User: The target is a Streptomyces helix-turn-helix protein: MPDTPELWTRDEVADYLGIAPGSVRKQMSRWGIHRHDTIRHPDSGRALARYPVDQIRERQAARPGSGARTDLA

The starting antibody Fv, numbered sequentially along each chain, with H: and L: distinguishing its residues from the target's, is: VH: EVQLVQSGAEVKKPGASVKVSCKASGYNITDSSMHWVRQAPGQGLEWIGGILDYSRSTYYRRKFQGRVTMTADTSTSTVYMELSSLRSEDTAVYYCAREDEGSSPRGVSLKYWGQGTLVTVSS VL: DVQVTQSPSSLSASVGDRVTITCRSSQSLLSDDGDNLLSWYLHKPGKAPQLLIYDASNRESGVPDRFSGSGSGTDFTLTISSLQPEDFATYYCLQLAQLPLTFGQGTKVEIK

Advisor: Every structure and binding effect here is a computational prediction, not a measurement.

User: H:L52 rests against R40, while H:R106 grazes R35 and L:L37 grazes A47. Does H:L52Q+H:R106L+L:L37W do anything to binding at all?

Advisor: Yes, it is predicted to weaken it. No reliable bound arrangement emerges, so contacts cannot explain the loss.

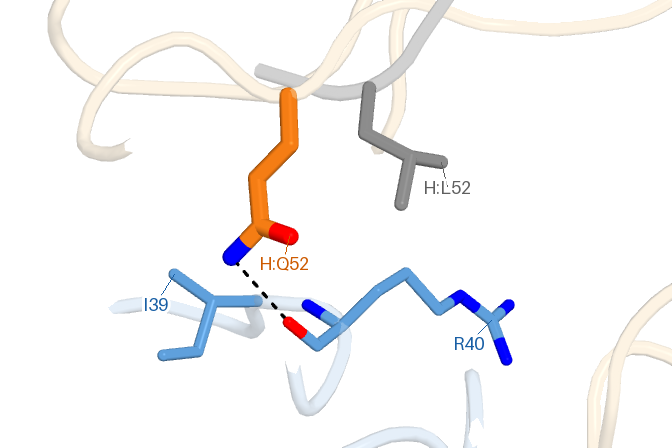
H:L52Q near I39 and R40, with the old side chain gray, the new one orange and target residues blue. The close-ups each come from a single predicted structure, whose polar contacts are dashed; the discussion ignores those that don't recur across predictions.

User: H:Y54 lies against I39; L:L30 brushes R46 and L:L101 brushes R40. Is H:Y54T+L:L30K+L:L101A harmful or helpful?

Advisor: Neither, by prediction. Threonine still meets I39 and lysine R46, while alanine loses a marginal contact, so little seems to change.

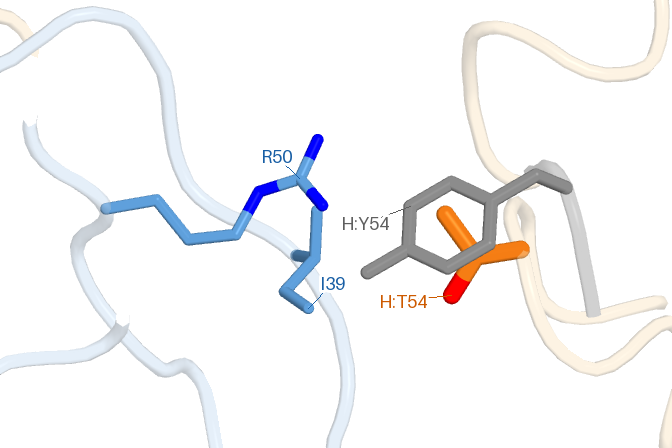
H:Y54T near I39 and R50.

User: H:Y59 hydrogen-bonds to D43's backbone, H:E101 sits near like-charged D37, H:S104 has no steady partner, and L:D32 meets R10. Weaker or stronger with H:Y59L+H:E101D+H:S104T+L:D32A?

Advisor: Neither, as modelled. The D43 bond goes, H:T104 grazes H36, and L:A32 still meets R10. New bonds from H:D101 to T38 and L:D33 to A49 may compensate.

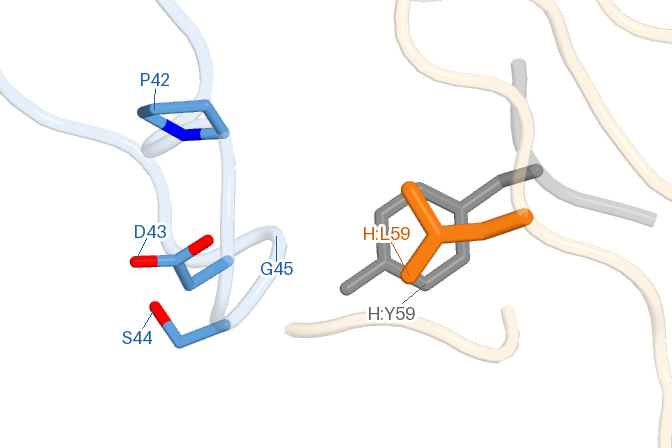
H:Y59L near P42, D43, S44 and G45.

User: H:E101 neighbors D37, L:D35 forms a salt bridge with R35, and L:A97 pairs backbones with A47. Does H:E101S+L:D35K+L:A97V improve binding?

Advisor: Yes, a large predicted improvement, making this candidate the running best. H:S101 bonds to T38's backbone, L:K35 only skims R35, and L:V97 keeps its pairing. L:D32 gains a bond to A49's backbone and L:Q98 one to R46, while L:D33 loses those to R25 and Y51. Removing negative charge near D37 may help, but no mutation is isolated.

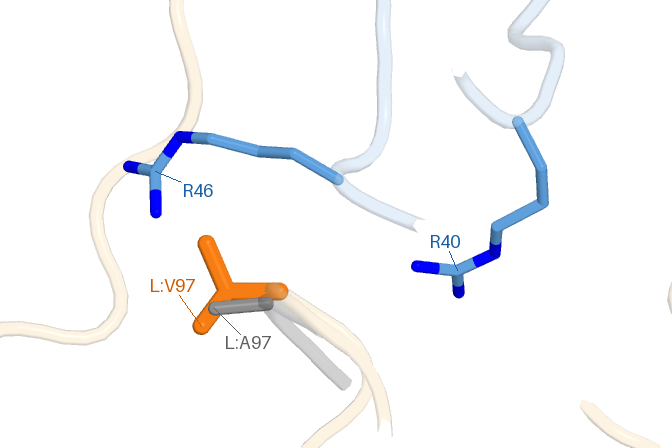
L:A97V near R40 and R46.

User: L:L37 lightly touches A47. What is the expected outcome of L:L37Y relative to the running best?

Advisor: Likely impaired. Tyrosine presses against A47, and L:D32 trades its A49 bond for a salt bridge with R10. The ring may nudge CDR-L1 out of place, consistent with the earlier tryptophan candidate.

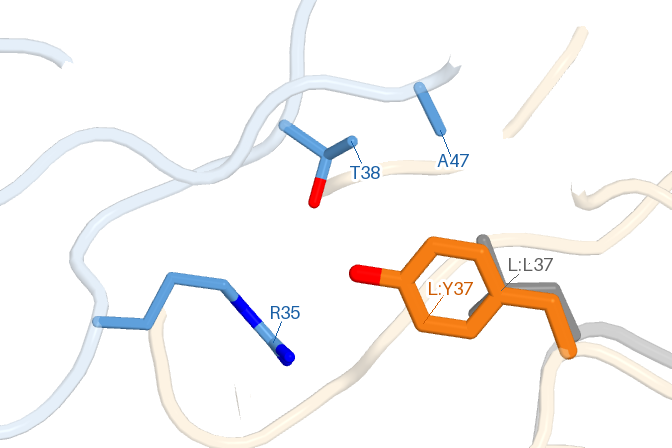
L:L37Y near R35, T38 and A47.

User: H:Y54 contacts I39, L:D32 meets R10 and bonds to A49, and L:G34 grazes R25. Does H:Y54N+L:D32G+L:G34M affect binding?

Advisor: Yes, predicted binding weakens. Methionine reaches R35 and A47 through A49, and L:G32 bonds to R25, but H:N54 hardly reaches I39. Losing the A49 bond and L:D33's salt bridge with R35 may outweigh the gains.

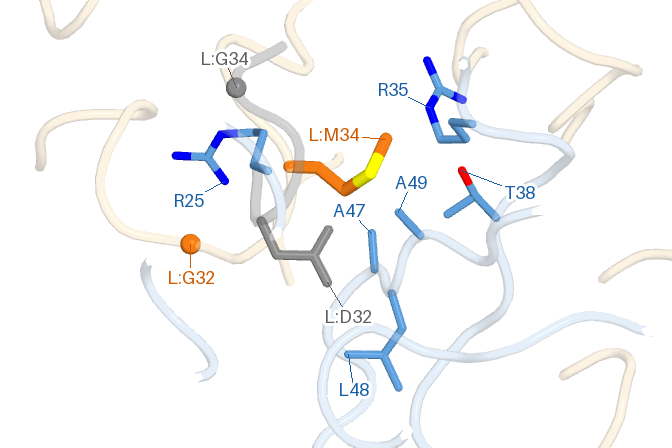
L:G34M and L:D32G near R25, R35 and A49, with the old binder overlaid on the new pose.

User: H:D53 bonds to R40's backbone, H:S57 rests on P42, and L:K35 skims R35. Is H:D53G+H:S57T+L:K35S harmful or helpful?

Advisor: Apparently neither, in the prediction. H:G53 and L:S35 lose contact and H:T57 only brushes P42, suggesting the replaced side chains contribute little.

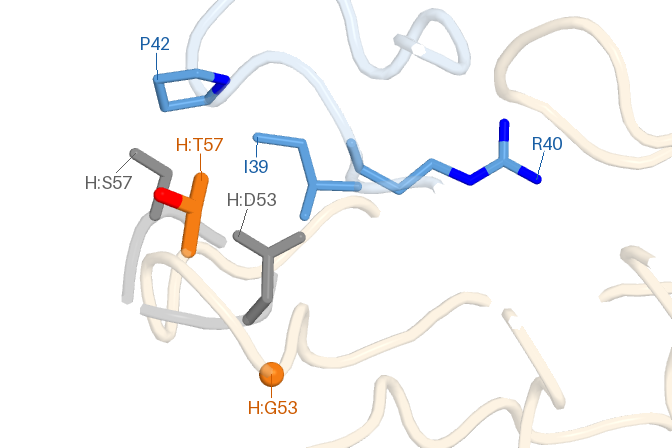
H:S57T and H:D53G near I39, R40 and P42.

User: L:D32 touches R10 and bonds to A49's backbone. Weaker or stronger with L:D32S alone?

Advisor: Far weaker, as computed. Serine keeps the R10 contact but loses the A49 bond, which probably needs aspartate's reach and charge. Alanine is tolerated earlier, but in a design lacking that bond.

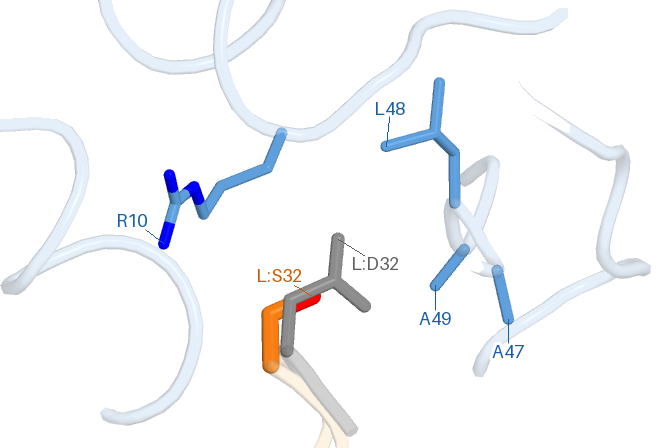
L:D32S near R10 and A49.

User: H:L52 lies against R40 and P42, H:S55 grazes P42, and L:D32 engages R10 and A49. Is H:L52N+H:S55L+L:D32I an improvement?

Advisor: No, a large predicted regression, with no dependable pose to interpret. Losing the aspartate is a plausible cause, as is making H:L52 polar.

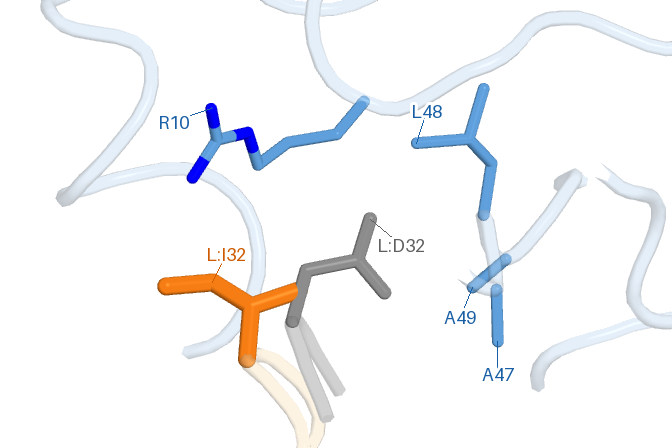
L:D32I near R10 and A49.

User: H:D53 bonds to R40 and H:S57 meets P42; H:Y59 skims D43 through G45, and L:G34 skims R25. What is expected of H:D53N+H:S57Y+H:Y59A+L:G34A?

Advisor: Likely improved, and it becomes the running best. H:N53 keeps the bond and nestles against I39 and R40. H:Y57 covers R40 and P42, bonding to P42's backbone. L:A34 meets R25, H:A59 loses contact, and H:Y54 shifts from I39 to D37. A closer CDR-H2 fit may explain it, since aromatic rings suit proline, though no single mutation can be credited.

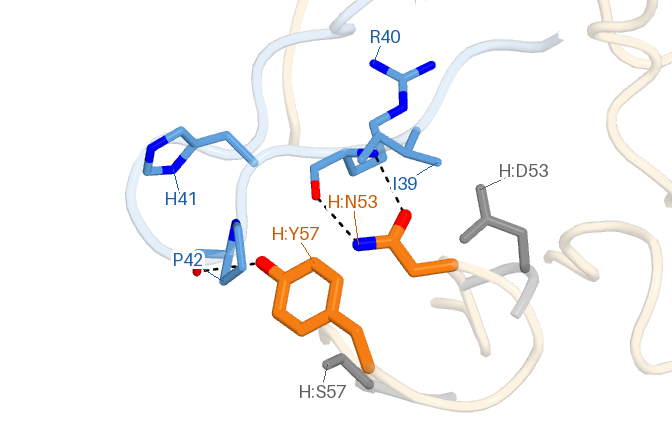
H:S57Y and H:D53N near I39, R40 and P42, with the old binder overlaid on the new pose.

User: H:V108 in CDR-H3 sits against T38. Does H:V108L do anything to binding?

Advisor: Yes, it strengthens predicted binding and is carried forward. Leucine still contacts T38, while H:G102 gains a backbone bond there and H:S104 meets R35. Some other contacts fade, but the longer side chain may seat the loop better.

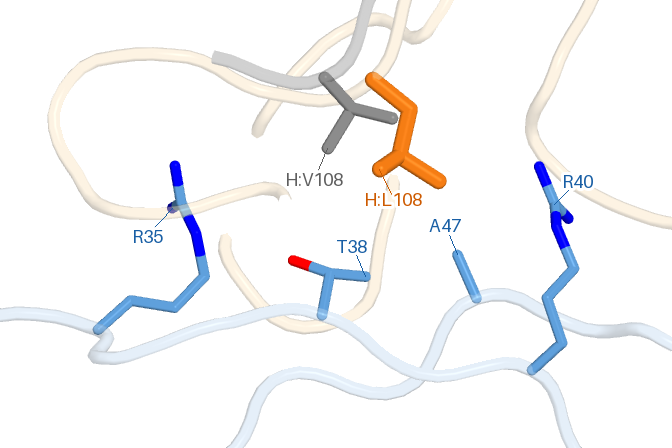
H:V108L near R35, T38, R40 and A47.

User: L:D33 touches R25 and A49, forms a salt bridge with R35 and bonds to Y51. Is L:D33W harmful or helpful?

Advisor: Neither, as modelled, so aspartate stays. Tryptophan spreads over R35, T38, A47 and A49, perhaps burying enough surface to offset the lost polar bonds.

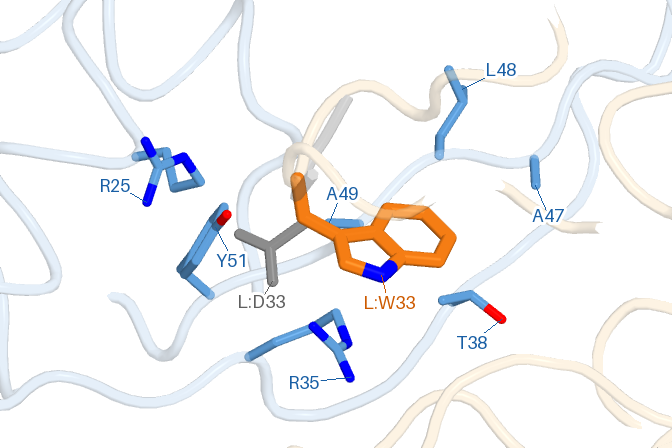
L:D33W near R25, R35, A49 and Y51.

User: H:S101 pairs backbones with T38, L:D32 engages R10, L48 and A49, and L:Q98 bonds to R46. Weaker or stronger with H:S101T+L:D32V+L:Q98D?

Advisor: Much weaker, by prediction. Threonine keeps the pairing and L:D98 forms a salt bridge with R46, but valine touches R35, L48 and A49 without the A49 bond. That loss may be responsible, alongside lost CDR-H3 bonds.

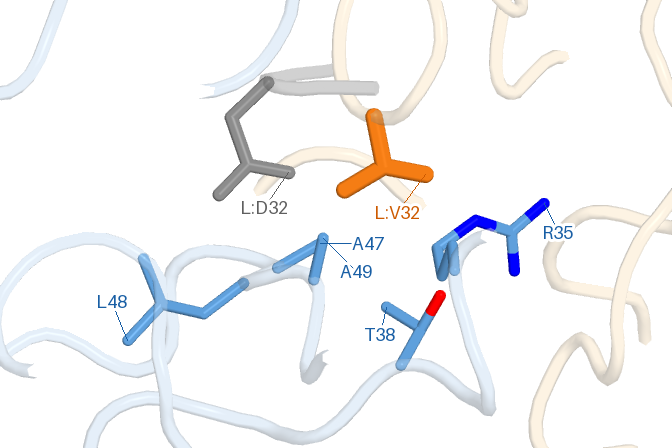
L:D32V near R35, L48 and A49, with the old binder overlaid on the new pose.

User: H:N53 holds I39 and R40, H:G102's backbone bonds to R35 and T38, and L:D33 bridges to R35. Does H:N53S+H:G102S+L:D33S improve binding?

Advisor: No, a predicted regression. Both new heavy-chain serines lose contact, L:S33 only grazes the target, and neighboring CDR-H3 bonds disappear. The loop may need glycine's flexibility, though the effects cannot be separated.

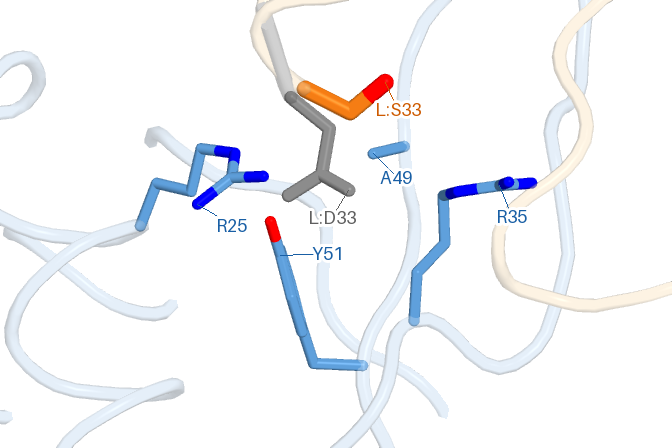
L:D33S near R25, R35, A49 and Y51.

User: H:R106 bonds through its backbone to R35. What is expected of H:R106L relative to the running best?

Advisor: Likely severely impaired. That bond survives, but H:G102, H:S103 and H:S104 lose bonds to T38, H36 and R35, respectively. Arginine may support the loop's shape, which could also bear on the first candidate.

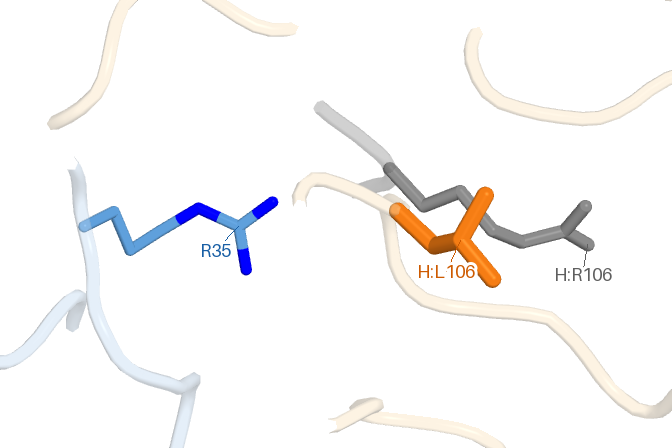
H:R106L near R35.

User: Which candidate is best overall?

Advisor: The one carrying H:D53N+H:S57Y+H:Y59A+H:E101S+H:V108L+L:G34A+L:D35K+L:A97V, predicted to bind far better than the start, with a confidently modelled interface: VH: EVQLVQSGAEVKKPGASVKVSCKASGYNITDSSMHWVRQAPGQGLEWIGGILNYSRYTAYRRKFQGRVTMTADTSTSTVYMELSSLRSEDTAVYYCAREDSGSSPRGLSLKYWGQGTLVTVSS VL: DVQVTQSPSSLSASVGDRVTITCRSSQSLLSDDAKNLLSWYLHKPGKAPQLLIYDASNRESGVPDRFSGSGSGTDFTLTISSLQPEDFATYYCLQLVQLPLTFGQGTKVEIK

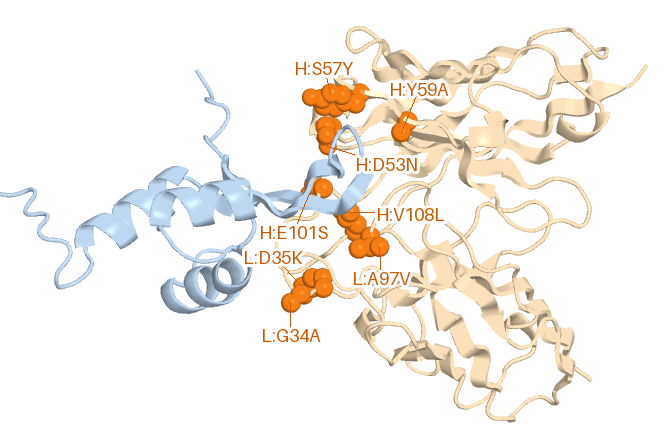
The final complex, target pale blue and binder pale orange, with changed side chains as orange spheres.

User: What does this target want from a binder?

Advisor: The predictions favor hydrogen bonds along its backbone from R35 to A49. The clearest preferences are aspartate at L:32, arginine at H:106 and leucine at H:108. With less isolated evidence, they favor small residues from H:101 to H:104, asparagine at H:53 and tyrosine at H:57. R40 is held by acidic H:E99 and nonpolar H:L52 and L:L99, while L:33 accepts aspartate or tryptophan.

They argue against aromatic bulk at L:37, and possibly against an acid at H:101 or a polar residue at H:52. Above all, they disfavor trading the A49 bond or CDR-H3's bonding network for extra contacts elsewhere.